Client: One lysine on a helix of my target sits among three aspartates from my nanobody. The target is a UPF0033 domain-containing protein from Planctomycetota.

Target sequence: MSEKIKEIDLTGLKCPMPIVQLAKLMKQLDAGDEFTAFADDPAFCLDVEAWCNKTGHELLELQNDEKRLIAVIKKKEQ

Starting nanobody: QVQLQESGGGLVQAGGSLRLSCAASGQTSDIDIMGWFRQAPGKEREFVALIDLDDGETYYADSVQGRFTISRDNAETTVYLQMNSLKPEDTAVYYCAAVGVTKGARLTVYNYWGQGTQVTVSS

Modelled complex:
């Protein structure tokens, strides 16, 4: 029985590891699933935006919360 | 907990080769990425290579692409870094890294670092 994944906390990881973990997570999700990712590597803002543009996943929200970056991502339909 | 033990560092002339090893021990069942970072004196630790232990995909920094190869031992949680065509700029302490992810609706990553092994490339 699988649990629906809602969040992934990537804080502590350095580039490129956060993006690699997101790519691995996508293999576990269904099309249209939404989740929240947390990260603290400053490169994550640009990296996640570029990655979503390349892959077609939707970047619904990207916020900087003094201590961490927060991205809400939706797996592309198909 | 997880312990990482690097080996294989040393002194080599430019153009030479070295092979680094990193063995993971302890609670290794959730480790899904292993790799190498390096740090030269006065510089920040930088990414070198990593391998996804689930599917074997590899990733390299541009500065080492085509010269370095990361691989794994299928029987053990051990990775290798084959370093060919070494340059003085490759001189650094090389650190093994391992990343695991918890299970559930909230995934939390955790990472471990080895103590490092010195690689010195003389001209």
């Amino acid at each position: 029985m699988s649990e629906k994944i809602k969040e992934i906390d990537l804080t502590g990881l350095k580039c490129p590891m956060p993006i690699v973990q997101l790519a691995k997570l996508m293999k576990q999700l269904d099309a249209g699933d939404e989740f929240t990712a947390f990260a603290d590597d400053p490169a994550f803002c640009l990296d996640v935006e570029a990655w979503c543009n390349k892959t077609g996943h939707e970047l619904l929200e990207l916020q900087n919360d003094e201590k961490r970056l927060i991205a809400v991502i939706k797996k592309k339909e198909q | 907990q997880v312990q990482l033990q690097e080996s294989g560092g040393g002194l080599v002339q430019a153009g030479g080769s070295l092979r680094l090893s990193c063995a993971a021990s302890g609670q290794t069942s959730d480790i899904d990425i292993m790799g190498w970072f390096r740090q030269a004196p006065g510089k920040e630790r930088e990414f070198v290579a990593l391998i996804d232990l689930d599917d074997g995909e590899t990733y390299y920094a541009d500065s080492v692409q085509g010269r370095f190869t990361i691989s794994r031992d299928n029987a053990e949680t051990t990775v290798y870094l084959q370093m060919n065509s070494l340059k003085p700029e490759d001189t650094a302490v090389y650190y093994c890294a391992a990343v695991g992810v918890t299970k559930g609706a909230r995934l939390t990553v955790y990472n471990y670092w080895g103590q490092g092994t010195q690689v010195t490339v003389s001209s």

Consultant: Numbering sequentially along each chain, that is target Lys24, salt-bridged to binder Asp32, Asp52 and Asp54. Nearby, the nanobody covers target Pro16, Met17 and Val20, while its CDR3 pairs with the strand around target Glu7 to Asp9. All structures and outcomes here are computed, with no measurement to confirm them.

Client: What does D52Y do in CDR2?

Consultant: Predicted affinity falls sharply. Asp52 lies against target Lys24 and pairs with its charge. Tyrosine is bulkier and neutral, and this candidate has no reliable pose, so the lost salt bridge is only a likely cause.

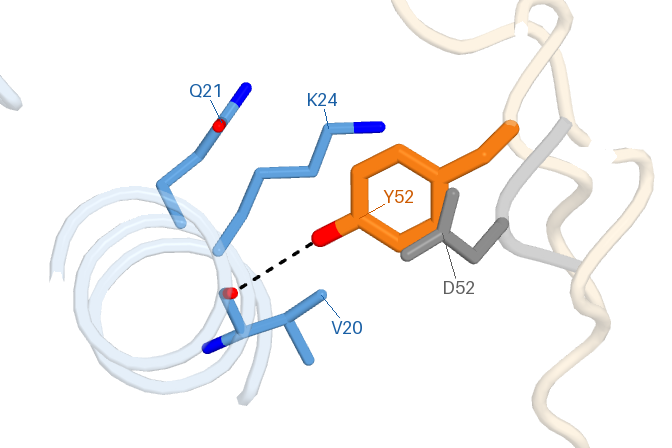
D52Y near target Val20, Gln21 and Lys24, with the old side chain gray, the new one orange and target residues blue. In every panel, a dashed line is a polar contact in that particular model; the text follows the consensus of the predictions, so the two can differ.

Client: And N111L, in CDR3?

Consultant: The modelled interface improves. Asn111 touches target Leu13 and hydrogen-bonds to the Gly12 backbone. Leucine gives up that bond but reaches both Leu13 and Met17, suggesting that this patch prefers a nonpolar partner. The best design so far now carries Leu111.

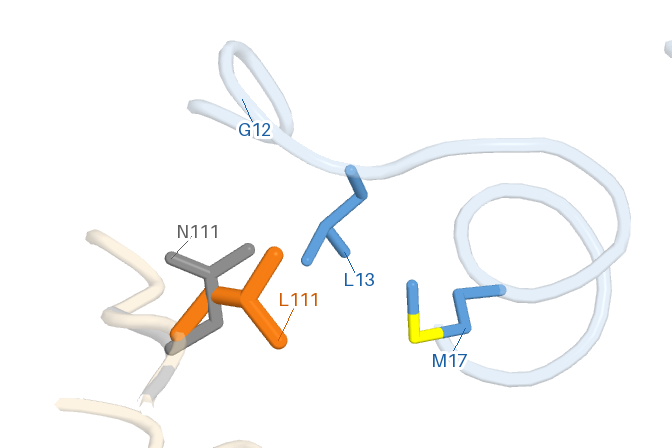
N111L beside target Gly12, Leu13 and Met17.

Client: What about D32E in CDR1?

Consultant: It ranks about level, so Asp32 stays. Glutamate is one carbon longer, yet keeps the hydrogen bond to target Gln21 and the packing and salt bridge with Lys24. Neighboring binder Ile33 loses contact with Gln21, at no evident cost.

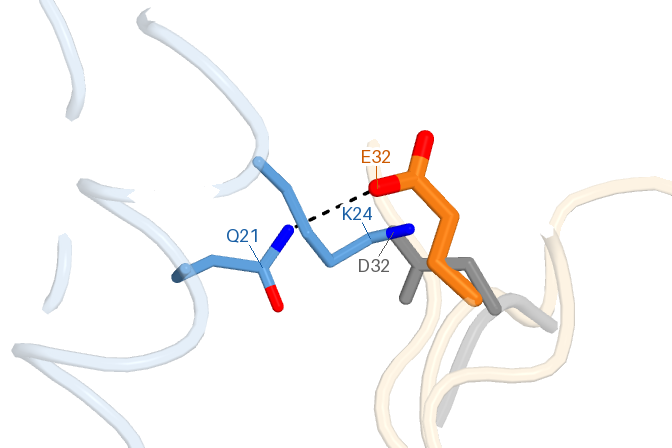
D32E with target Gln21 and Lys24.

Client: How does L107I fare in CDR3?

Consultant: It is computed to be favorable and joins Leu111 in the best design so far. Both side chains rest on target Ile5 and Ile8, with backbone hydrogen bonds to Glu7 and Asp9. Binder Ala105 also regains a backbone bond to target Glu3 that disappeared with N111L. Isoleucine branches close to the backbone and tends to favor strands, which may steady this pairing.

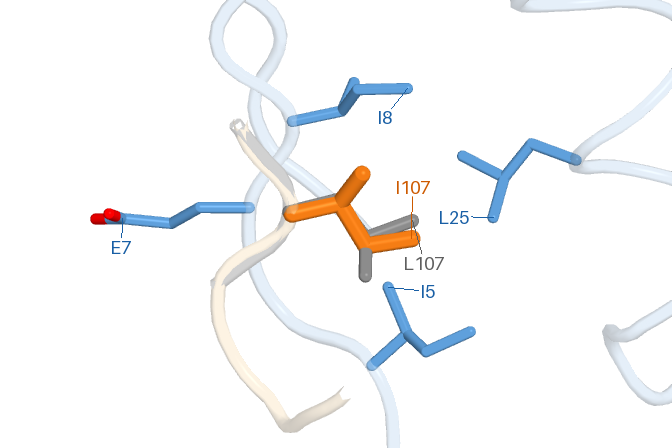
L107I among target Ile5, Glu7, Ile8 and Leu25.

Client: Suppose CDR2 takes L50F?

Consultant: That is expected to hurt. Leu50 covers target Pro16 and Met17, and phenylalanine adds Val20. However, binder Ile33 loses target Gln21, and binder Val109 loses target Leu10. The ring may gain its contact by unsettling the fit elsewhere.

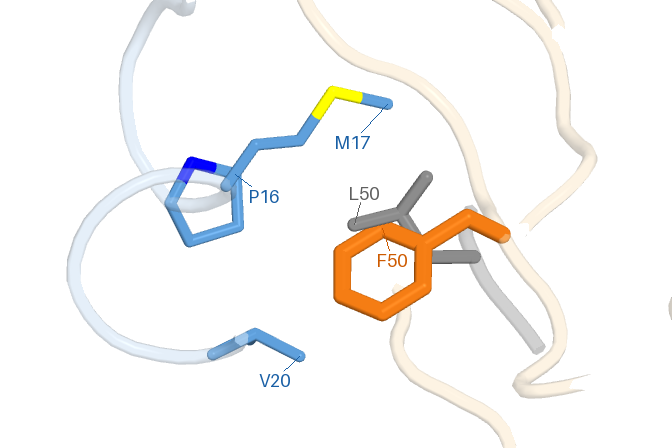
L50F facing target Pro16, Met17 and Val20.

Client: What happens with D32W?

Consultant: The modelled interface deteriorates badly. Tryptophan still leans on target Lys24, but the salt bridge and the hydrogen bond to Gln21 are gone. Packing alone apparently cannot replace them.

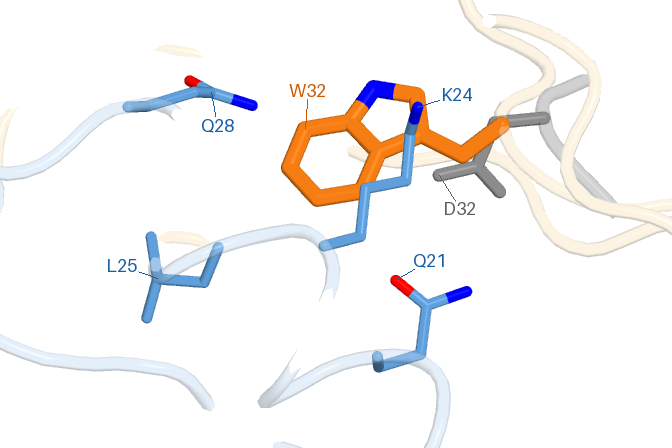
D32W alongside target Gln21, Lys24, Leu25 and Gln28.

Client: And D32I?

Consultant: This candidate ranks far lower. No dependable pose emerges, so there are no new contacts to read. Chemically, isoleucine can neither pair with the charge of target Lys24 nor accept a side-chain hydrogen bond from Gln21.

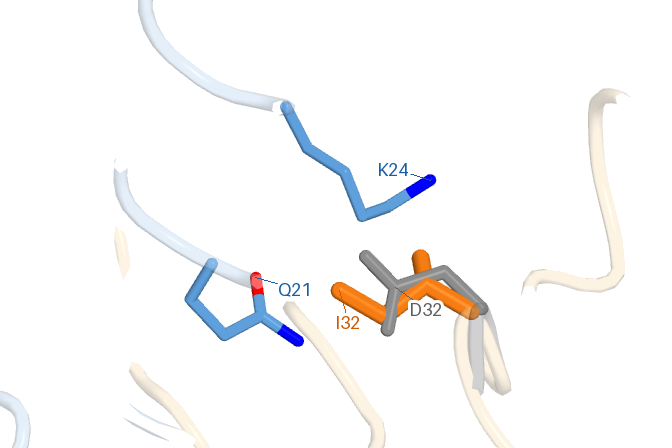
D32I laid onto the earlier design's pose, near target Gln21 and Lys24.

Client: What does L50W give?

Consultant: A large drop in predicted affinity. Tryptophan keeps target Met17 but loses Pro16. Binder Ile33 comes away from target Val20 and Gln21, and framework Phe37 from Met17. With both aromatics behind leucine, and the bigger one further behind, space here seems limited.

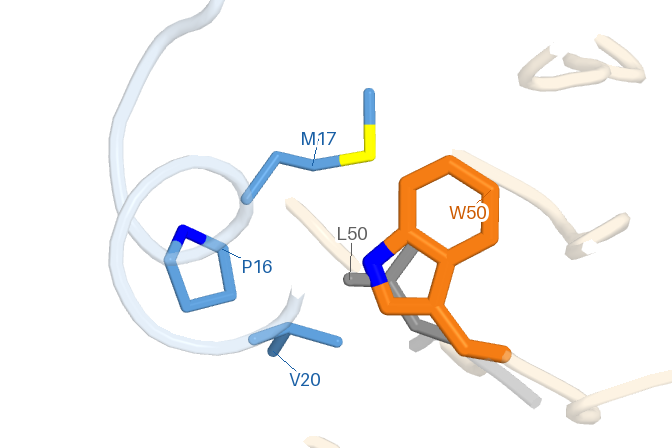
L50W with target Pro16, Met17 and Val20.

Client: How about D32R?

Consultant: It is computed to be strongly unfavorable, and its placement on the target is uncertain. Arginine would put a positive charge beside target Lys24, where aspartate supplies a negative one, so repulsion is plausible. Of the replacements tried here, only the acidic one holds its ground.

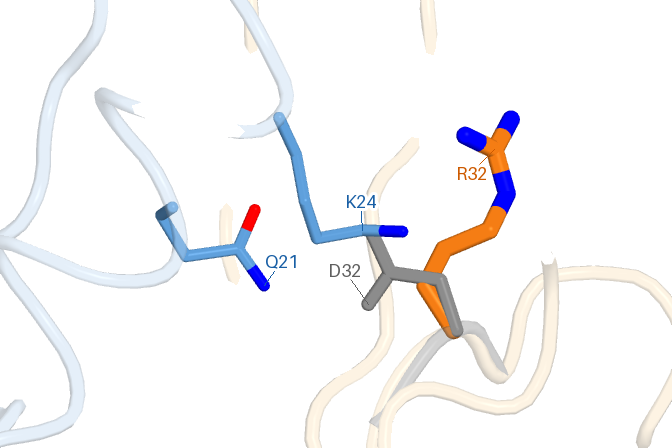
D32R superimposed on the earlier design's pose, beside target Gln21 and Lys24.

Client: In CDR3, what does A105L do?

Consultant: It ranks lower. Ala105 bonds through its backbone to target Glu3, Lys6 and Glu7. Leucine keeps the latter two bonds and trades the first for packing against Glu3 and Lys4. These charged residues may be poor company for a greasy side chain, though the contacts do not settle it.

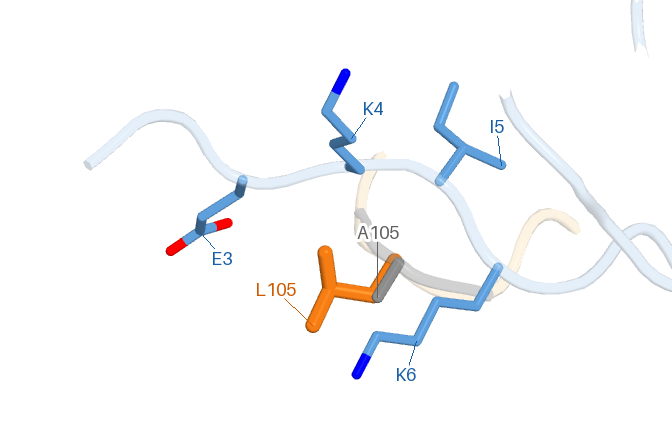
A105L next to target Glu3, Lys4, Ile5 and Lys6.

Client: And Y59H in CDR2?

Consultant: Predicted affinity hardly moves, so Tyr59 remains. Either ring lies against target Val20, and the smaller, more polar histidine seems to cover it adequately. Binder Leu50 also picks up Val20, without a clear benefit.

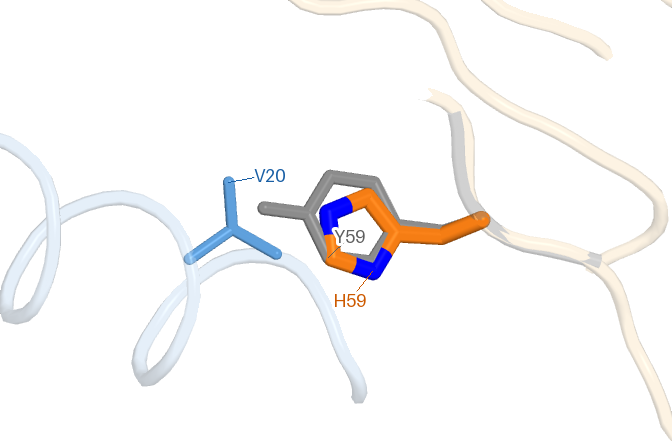
Y59H against target Val20.

Client: What comes of A105S?

Consultant: It is computed to be neutral and is not kept. Serine preserves the backbone pairing with target Lys6 and Glu7 but loses the bond to Glu3. Losing that bond is therefore unlikely to explain leucine's result by itself.

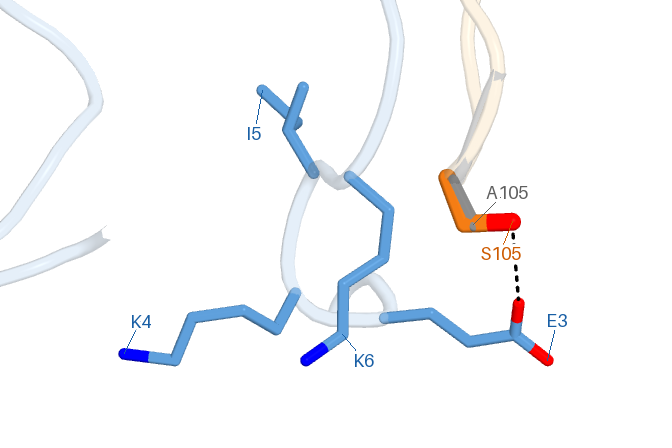
A105S near target Glu3, Lys4, Ile5 and Lys6.

Client: And A105R?

Consultant: The ranking is essentially unchanged, so Ala105 stays. Arginine holds the same backbone pairing as serine and lies along target Glu3 and Lys6 without forming a salt bridge. There is evidently room for a long side chain, so size alone does not account for leucine either.

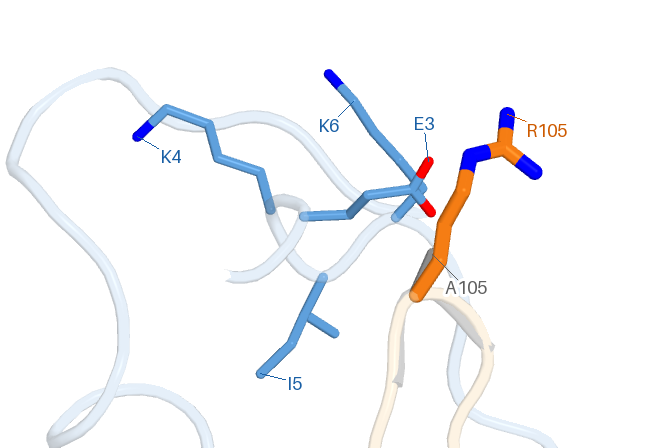
A105R alongside target Glu3, Lys4, Ile5 and Lys6.

Client: What about I107N?

Consultant: That is expected to hurt considerably. Asparagine retains target Ile5 and the backbone bond to Asp9, but loses Ile8 and the bond to Glu7. Binder Ala105 also lets go of target Glu3 and Lys6. This suggests that a hydrophobic side chain at 107 anchors the surrounding strand pairing.

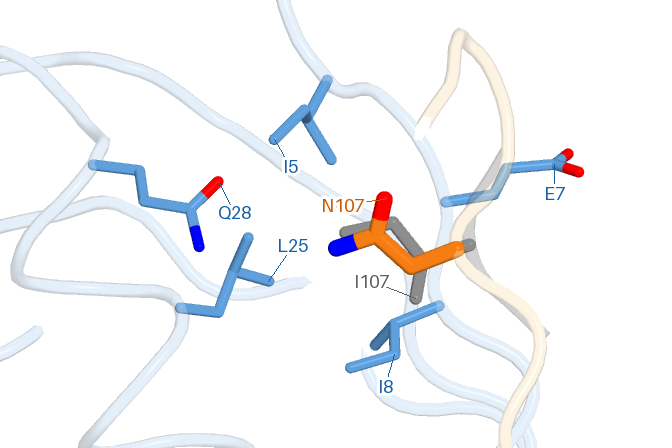
I107N among target Ile5, Glu7, Ile8, Leu25 and Gln28.

Client: How does V99T in CDR3 turn out?

Consultant: Predicted affinity rises. Val99 touches target Leu13, whereas threonine sits against Met17 and hydrogen-bonds to Gln21. It has nearly valine's shape, so the added hydroxyl is a plausible source of the gain. Binder Val109 also exchanges target Leu10 for Ile8 and Gln21, and binder Phe37 gains target Lys14. Thr99 joins Ile107 and Leu111 in the best design so far.

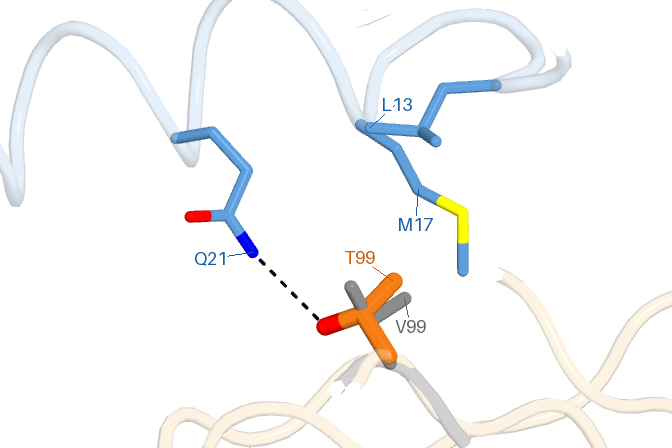
V99T with target Leu13, Met17 and Gln21.

Client: With Thr99 in place, what does A105S do?

Consultant: The modelled interface is about as good as before, and alanine is retained. Both residues touch target Glu3 and pair with the backbone of Lys6 and Glu7. Binder Arg106 gains a salt bridge to target Asp9, but the ranking shows no clear reward for it.

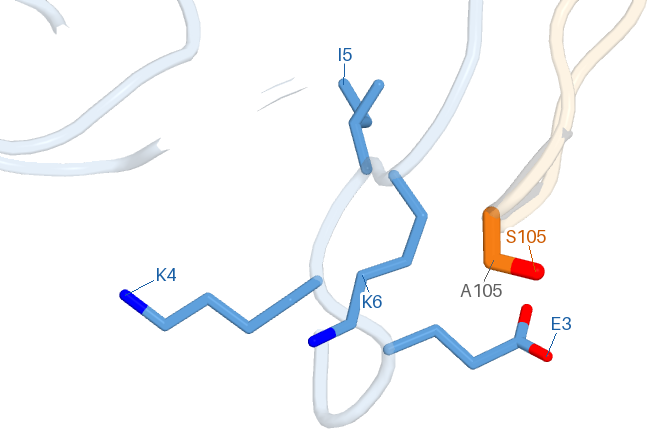
A105S in the Thr99 design, near target Glu3, Lys4, Ile5 and Lys6.

Client: Which design is best overall?

Consultant: The one combining N111L, L107I and V99T. It ranks far above the start, and its interface is predicted with confidence.

Final nanobody: QVQLQESGGGLVQAGGSLRLSCAASGQTSDIDIMGWFRQAPGKEREFVALIDLDDGETYYADSVQGRFTISRDNAETTVYLQMNSLKPEDTAVYYCAATGVTKGARITVYLYWGQGTQVTVSS

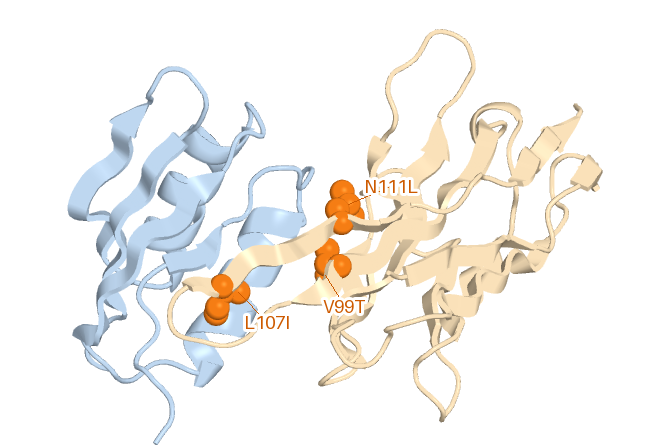
The final complex, with the target pale blue, the binder pale orange and side chains that differ from the start as orange spheres.

Client: So what does this target want from a binder?

Consultant: The predictions favor acidic side chains around target Lys24: aspartate or glutamate at binder position 32, which also engages Gln21, and aspartate at 52. Along the target's strand, they favor intact backbone pairing, with isoleucine at 107 against Ile5 and Ile8. They also prefer leucine at 111 over target Leu13 and Met17, threonine at 99 to bond with Gln21, and leucine at 50 against Pro16 and Met17.

Position 59 accepts tyrosine or histidine, and 105 accepts alanine, serine or arginine. The predictions argue against hydrophobic or positive replacements at 32, tyrosine at 52, aromatic bulk at 50, leucine at 105 and polar asparagine at 107.